Student: The target is a fungal Sm domain-containing protein: MSEFIGSRISLISKSDIRYVGTLVEINSEASTVSLDNVRSFGTEGRKGGKDEYPPSDVVYEQIVFRGSDVKDLRIEEPVKEKAQPAMPQDPAIIGVSL

The starting antibody Fv, numbered sequentially along each chain, is: VH: EVQLEQSGAELMKPGASVKISCKATGYDVLFVRMEWIKQRPGHSLEWIGEILGFLDDTYYNEKVKGKVTFTADASSNTAYMQLSSLTSEDSAVYYCARLYLSETYWGQGTTLTVSS VL: DIELTQSPATLSVTPGDSVSLSCRASQSVSDDLHWYQQKSHESPRLLIKYADVRMSGIPSRFSGSGSGTDFTLSINSVETEDFGVYFCQQDYGLPITFGGGTKLDIK

Predicted structure:
């Protein structure tokens, strides 16, 4: 499963909400999957017009999904977003302690 | 397009074990939650459990704990259900299915007969 | 476990009749109630999802209604191809459960 780390994936939850994000962790022991840079596309008509959730423009830094709540996964085209550390790229920085 | 093809009918003795296969075509078996359902003659459908192979995530109905094991094999794109310690109460048709509801697919069923 | 109780167990009708099939849940399942048709020697076929959303390719004579604990599948002007067994199913909670079925039979 590590071969898929860094891929953009589409995940449909048991609430029929589609999320798209970058796969960063699969934890089989905890039964979780973690995505970075996640956007919700809502239910997209999967609920037949009742209790639909709209898409959101919000990008979440990370969402951890419980595996038991995942219905479906799909590998989107493997377009790796360049990794951006949380700190600025500044040539004056010669060391960081977190 | 999407198809679930199950292994053929099985005639087994009490106490034996059997492994029923469910080959997926049109999608990767690891990435979609697979359900297993039992139907005895004259009875309703009984959910046995599910597997999401991507996470190695399995859930078994309490009524079948210790009797059933789910696996999935990426190289053959096939899910498996193994039943152990067979009794006549295990005689049924067994289905694999995708039950998430944008698109549902059912295998054709595998008839298991457990007879002395 | 969430128990689904279907009634009647058998419904005998003549083609052209309109019928209603009941499914009652032992606790609320919100709208997470789905209807299947199963013909003899066939796998179940999904008719209605989320109580009232008809699947693509399902004739408009099928409709679903209800929420919470009480659900109904309606078939207006039954046709000969509609005979078989109908099951409700919930996936609001685990374990997934099915109702006992309603057999729709020719009078």
């Amino acid at each position: 499963m590590s071969e898929f780390i860094g891929s953009r994936i589409s995940l449909i939850s048991k609430s029929d909400i589609r999320y798209v994000g970058t796969l960063v962790e699969i934890n089989s022991e905890a039964s979780t999957v973690s995505l970075d840079n996640v956007r919700s596309f809502g239910t997209e008509g999967r609920k037949g017009g009742k209790d639909e959730y709209p898409p959101s423009d919000v990008v979440y830094e990370q969402i951890v999904f419980r595996g038991s709540d995942v219905k479906d996964l799909r590998i989107e085209e493997p377009v790796k977003e360049k990794a951006q550390p949380a700190m600025p790229q500044d040539p004056a920085i010669i060391g960081v302690s977190l | 397009e999407v198809q679930l093809e199950q292994s053929g009918a099985e005639l087994m003795k009490p106490g034996a074990s059997v492994k029923i296969s469910c080959k997926a075509t049109g999608y990767d078996v690891l990435f979609v939650r697979m359900e297993w359902i039992k139907q005895r003659p004259g009875h309703s459908l009984e959910w046995i459990g599910e597997i999401l192979g991507f996470l190695d995530d399995t859930y078994y109905n309490e009524k079948v704990k210790g009797k059933v094991t789910f696996t999935a094999d990426a190289s053959s794109n096939t899910a498996y259900m193994q039943l152990s310690s067979l009794t006549s109460e295990d005689s049924a048709v067994y289905y694999c299915a995708r039950l998430y509801l944008s698109e549902t697919y059912w295998g054709q069923g595998t008839t298991l007969t457990v007879s002395s | 476990d969430i128990e689904l109780t279907q009634s009647p167990a058998t419904l005998s009708v003549t083609p052209g009749d309109s019928v209603s099939l009941s499914c009652r849940a032992s606790q609320s399942v919100s709208d997470d109630l789905h209807w299947y048709q199963q013909k003899s020697h066939e796998s179940p076929r999904l008719l209605i999802k989320y109580a009232d959303v008809r699947m693509s390719g399902i004739p408009s004579r099928f409709s679903g209604s209800g929420s919470g604990t009480d659900f109904t599948l309606s078939i207006n002007s039954v046709e000969t191809e509609d005979f078989g067994v109908y099951f409700c199913q919930q996936d609001y909670g685990l374990p997934i459960t099915f109702g006992g079925g309603t057999k729709l039979d020719i009078k």

Everything said here about structures and binding comes from computation, not measurement.

For the first trial, is predicted binding up, down or flat after heavy Y100M + light Y50W?

Tutor: Far down. Heavy Y100 rests against target K71, while light Y50 hydrogen-bonds to target D16 and touches K47. Both hydroxyls disappear, but the variant has no reliable pose to show which change matters. The start remains the working design.

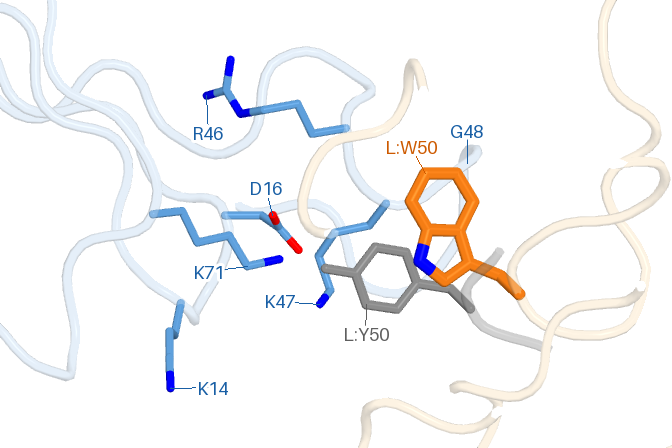
Light Y50W near target D16 and K47, with the old side chain gray, the new orange and target residues blue. Only one of the repeated predictions is pictured each time, with dashes for its possible hydrogen bonds; the text counts only contacts that most of the models share.

Student: Does heavy L55T + D57T make a weaker predicted binder?

Tutor: Yes, much weaker. In CDR-H2, heavy L55 lies against target G67, and heavy D57 grazes target S31, G67 and S68. The variant cannot be placed confidently, though losing leucine's nonpolar reach is a plausible cost.

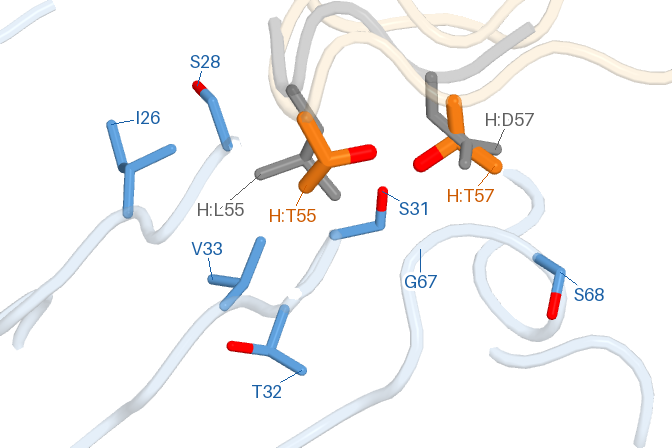
Heavy L55T + D57T near target S31, G67 and S68.

Student: Is the interaction likely to be reinforced by heavy L30Y + F54V + Y100L?

Tutor: No, likely undermined. Heavy L30 touches target M1, and heavy F54 covers a hydrophobic patch of target M1, F4, I26 and L73. Valine may be too short there, but three changes and an uncertain pose leave that open.

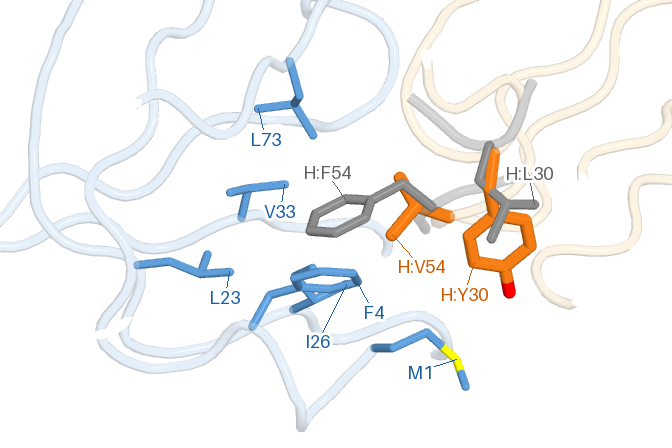
Heavy F54V + L30Y near target M1, F4, I26 and L73.

Student: With heavy F54L alone, is the binder expected to attach better?

Tutor: Yes, better. Leucine keeps target M1, F4 and I26 but gives up L73. Since contact shrinks, I infer that a flexible aliphatic side chain fits this patch more comfortably than a ring. This becomes the working design.

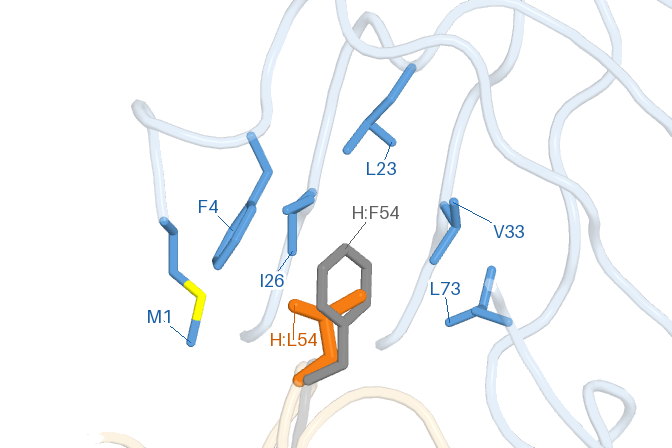
Heavy F54L near target M1, F4, I26 and L73.

Student: Heavy D28S + T58I: predicted binding up, down or flat?

Tutor: Up, and both are carried forward. Neither original residue holds the target; heavy S28 now brushes target F4, while heavy I58 stays clear. Heavy R33 loses a backbone hydrogen bond to target K71, and heavy E50 its salt bridge to target K14, so the contacts do not explain the gain.

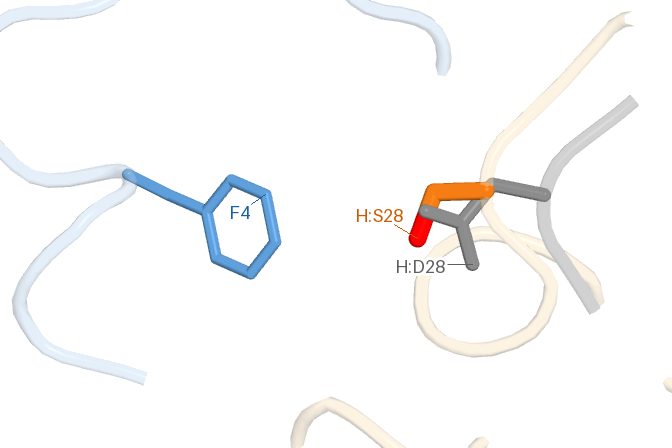
Heavy D28S near target F4.

Student: Would heavy G53A + D56G weaken modelled binding?

Tutor: No, it strengthens it, and both join the working design. Heavy 53 still skims target M1, and heavy 56 loses a faint contact with target S28. Light Y50 leaves target R46, but heavy L55 gains target I26, V70 and L73. Perhaps the loop reshapes to seat that leucine against hydrophobic residues.

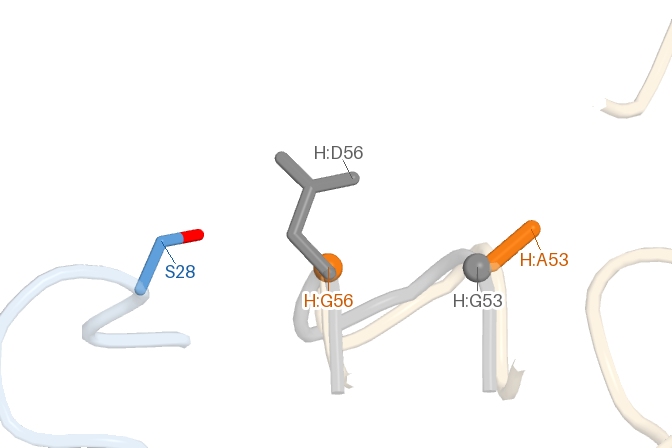
Heavy G53A + D56G near target S28.

Student: Is heavy L55F + L101F + light Y50M likely to reinforce the interaction?

Tutor: No, likely to undermine it severely. Heavy F55 trades target I26, V70 and L73 for S31 and T32, and heavy L54 loses target F4. Heavy F101 adds target R74 to its D72 contact. Methionine cannot reproduce light Y50's hydrogen bonds to target D16 and K71, and only grazes R46. Either the lost packing or the lost bonds could be responsible.

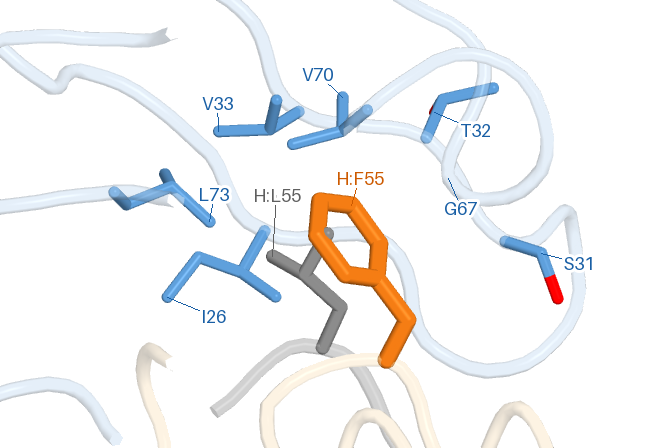
Heavy L55F near target I26, S31, T32, V70 and L73.

Student: Does the binder attach better in the model after heavy F31Y + L54E + Y100W?

Tutor: No, far less well, with no dependable pose. Heavy F31 and L54 share the hydrophobic surface around target F4 and L73, where a hydroxyl or a charge could be costly to bury. Tryptophan also adds bulk where heavy Y100 meets target K14 and K71.

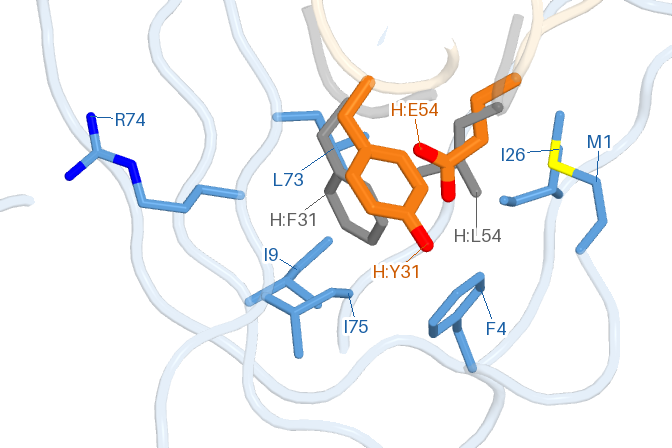
Heavy F31Y + L54E near target F4, I26, L73 and I75.

Student: Up, down or flat for predicted binding with heavy L54F + Y100L + L101P?

Tutor: Sharply down. Heavy F54 adds target M1 and L23, but heavy L100 loses target K14 and the backbone hydrogen bond to K71. Heavy P101 abandons target D72, and heavy E103 now sits near that like charge. Light Y50 also loses its bond to target K71. Proline may distort CDR-H3, and phenylalanine has already fared worse than leucine at heavy 54.

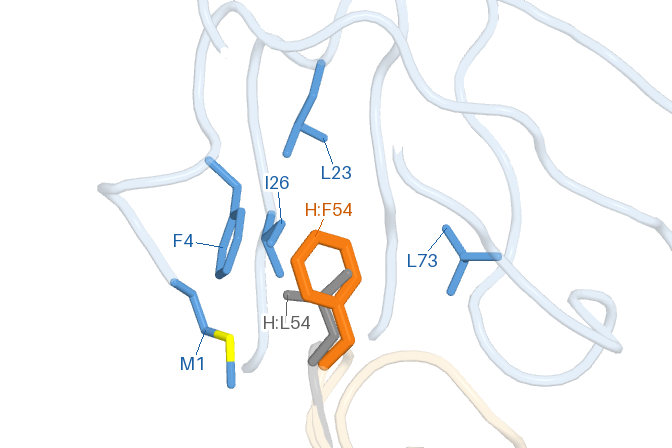
Heavy L54F near target M1, F4, L23, I26 and L73.

Student: Is heavy L52Y predicted to give a weaker binder?

Tutor: Yes, far weaker. Heavy L52 nestles against target V70 and L73. No convincing pose emerges with tyrosine, so I can only infer that its larger, polar-tipped ring fits this nonpolar spot poorly.

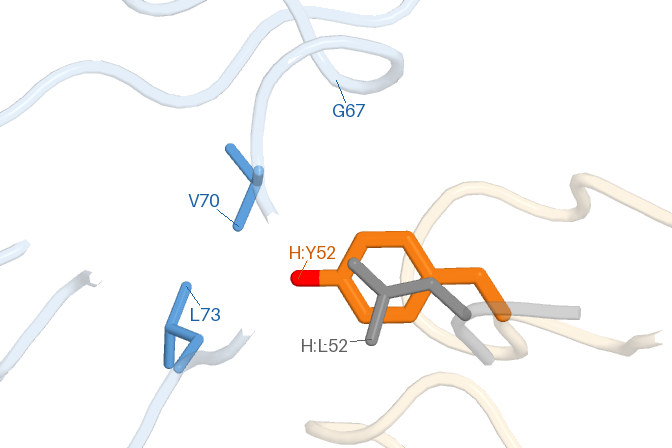
Heavy L52Y near target V70 and L73.

Student: Is the interaction likely to be reinforced by heavy G56P + Y100L + T104D?

Tutor: Yes, likely reinforced, and all three enter the working design. Heavy L100 loses target K14 but keeps both packing and a backbone hydrogen bond with K71. Heavy 56 and 104 make no lasting contact before or after. Heavy L55 shifts from target I26, V70 and L73 to S31 and a backbone hydrogen bond with S28, while heavy R33 nears the like-charged target K14. Proline may steady CDR-H2, but no single substitution can take the credit.

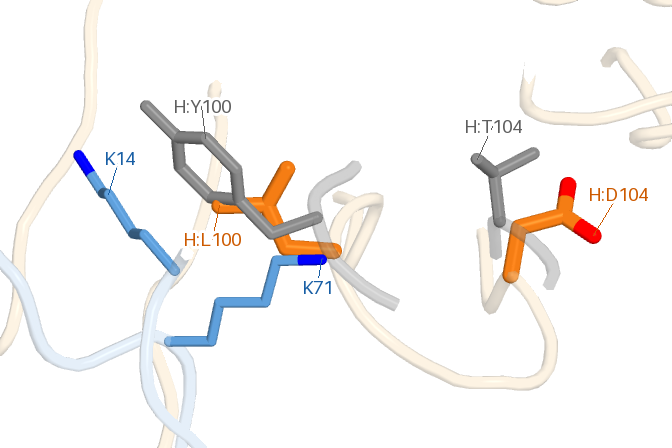
Heavy Y100L + T104D near target K14 and K71.

Student: After heavy L52A, is attachment expected to be better?

Tutor: No, much poorer, and the pose is unresolved. Alanine probably falls short of target V70 and L73, which leucine reaches. Together with the tyrosine result, this suggests a need for a medium-sized hydrophobic side chain.

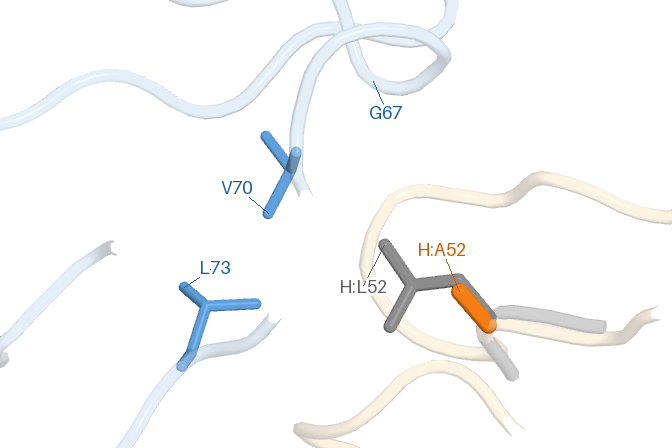
Heavy L52A, laid onto the earlier design's pose, near target V70 and L73.

Student: Heavy R33N + R98G: does predicted binding go up, down or stay flat?

Tutor: Steeply down. Heavy R33 hydrogen-bonds to the target backbone at G67 and V70, and heavy R98 forms a salt bridge with target D72. The variant has no trustworthy placement, but losing these long polar anchors probably outweighs any relief of repulsion from target K14.

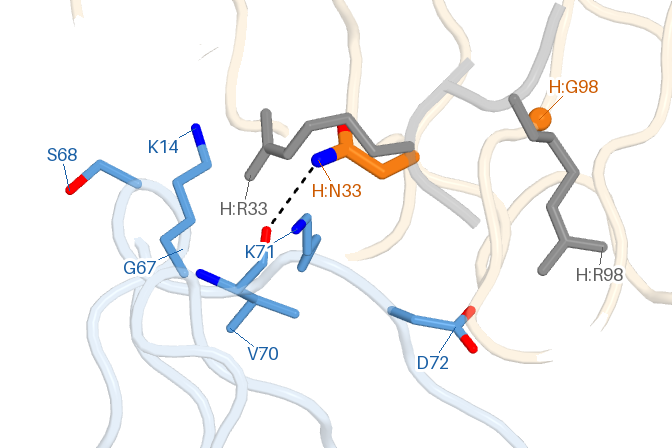
Heavy R33N + R98G near target K14, G67, V70 and D72.

Student: Would heavy F31V + light Y50A make the modelled binding weaker?

Tutor: Yes, greatly. Heavy V31 keeps target F4, L73 and I75, including the backbone hydrogen bond to L73, but misses the I9 and R74 that phenylalanine reaches. Light A50 loses touch with the target, forfeiting the bonds to D16 and K71. Heavy L52 and L54 also slip off target L73. Both smaller side chains plausibly contribute.

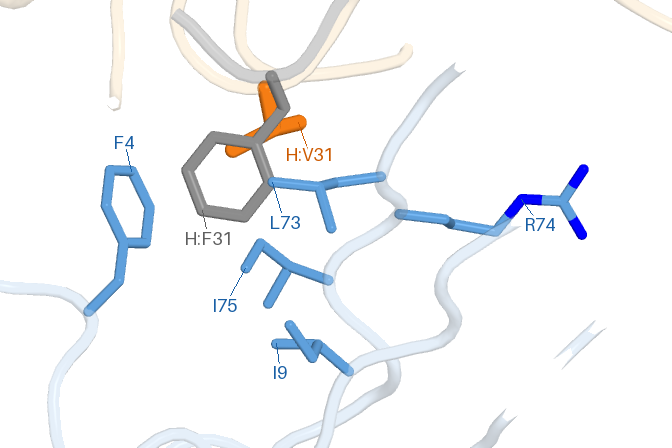
Heavy F31V near target F4, I9, L73, R74 and I75.

Student: Is heavy V32L + R98S likely to reinforce the interaction?

Tutor: No, it likely undermines it. Target D72 loses both the packing from heavy V32 and the salt bridge from heavy R98, and neither replacement holds the target. Heavy Y27 picks up target L73 and R74, and heavy L30 target M1, but heavy L52 and L54 leave target L73. The new contacts apparently do not compensate.

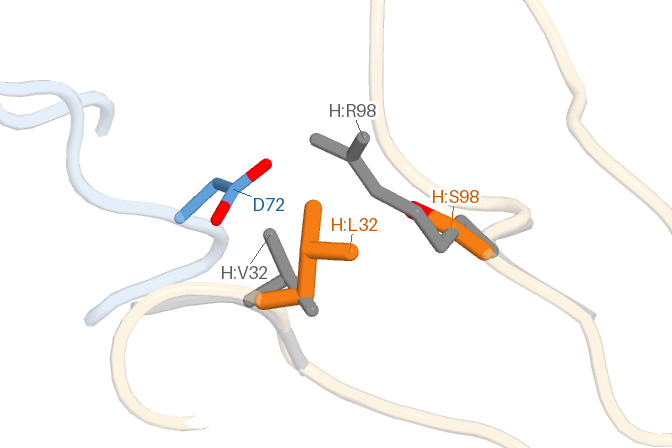
Heavy V32L + R98S near target D72.

Student: Is the binder predicted to attach better after heavy L55H + light Y50W?

Tutor: No, far less well. Heavy L55 lies along target S31, T32, V33 and G67, and histidine is more polar and rigid. Tryptophan lacks the hydroxyl that probably links light Y50 to target D16 and K71. Without a credible pose, the two effects cannot be separated.

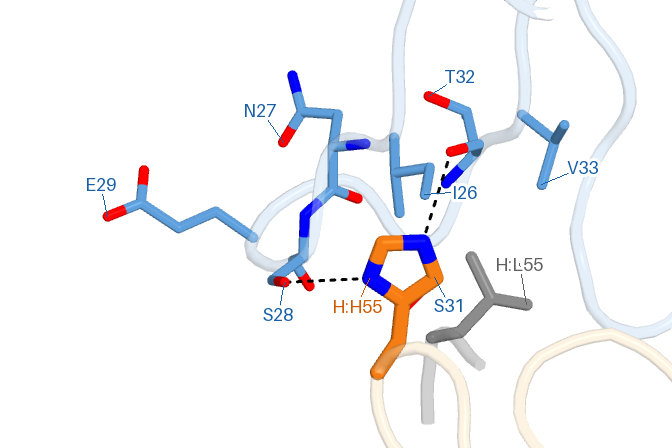
Heavy L55H near target S28, S31, T32 and V33.

Student: Which design is best overall?

Tutor: The one carrying heavy D28S + G53A + F54L + G56P + T58I + Y100L + T104D, with the light chain unchanged. It has a confident modelled interface and is predicted to bind far better than the start.

Its sequence is: VH: EVQLEQSGAELMKPGASVKISCKATGYSVLFVRMEWIKQRPGHSLEWIGEILALLPDIYYNEKVKGKVTFTADASSNTAYMQLSSLTSEDSAVYYCARLLLSEDYWGQGTTLTVSS VL: DIELTQSPATLSVTPGDSVSLSCRASQSVSDDLHWYQQKSHESPRLLIKYADVRMSGIPSRFSGSGSGTDFTLSINSVETEDFGVYFCQQDYGLPITFGGGTKLDIK

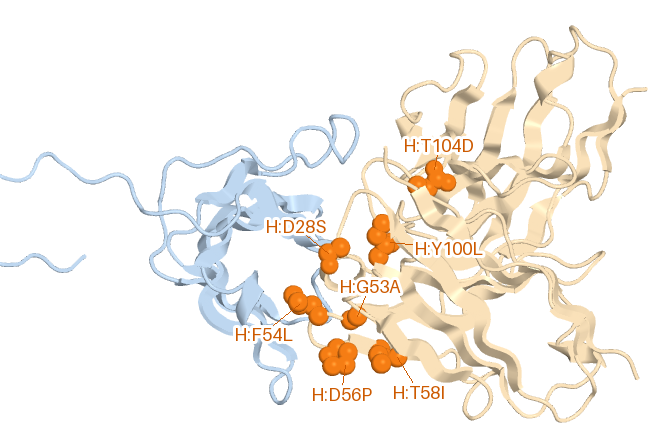
The final complex, with the target pale blue, the binder pale orange and side chains that differ from the start as orange spheres.

Student: What does this target want from a binder?

Tutor: The predictions favor hydrophobic cover around target F4, I26, V70 and L73, from phenylalanine at heavy 31 and leucines at heavy 52 and 54, with another leucine at heavy 55 along target S31 to V33. Only heavy 52 and 54 are tested singly, so the rest is less certain.

They also favor polar anchors: heavy R33 on the target backbone, heavy R98 paired with target D72, and light Y50 bonded to target D16 and K71. Heavy V32 and L101 flank target D72, leucine suffices at heavy 100 against target K71, and light D31 and D52, both untested, pair with target K50.

They argue against tyrosine or alanine at heavy 52, rings at heavy 54 or 55, charge in the hydrophobic patch, and removing the two arginines or light Y50.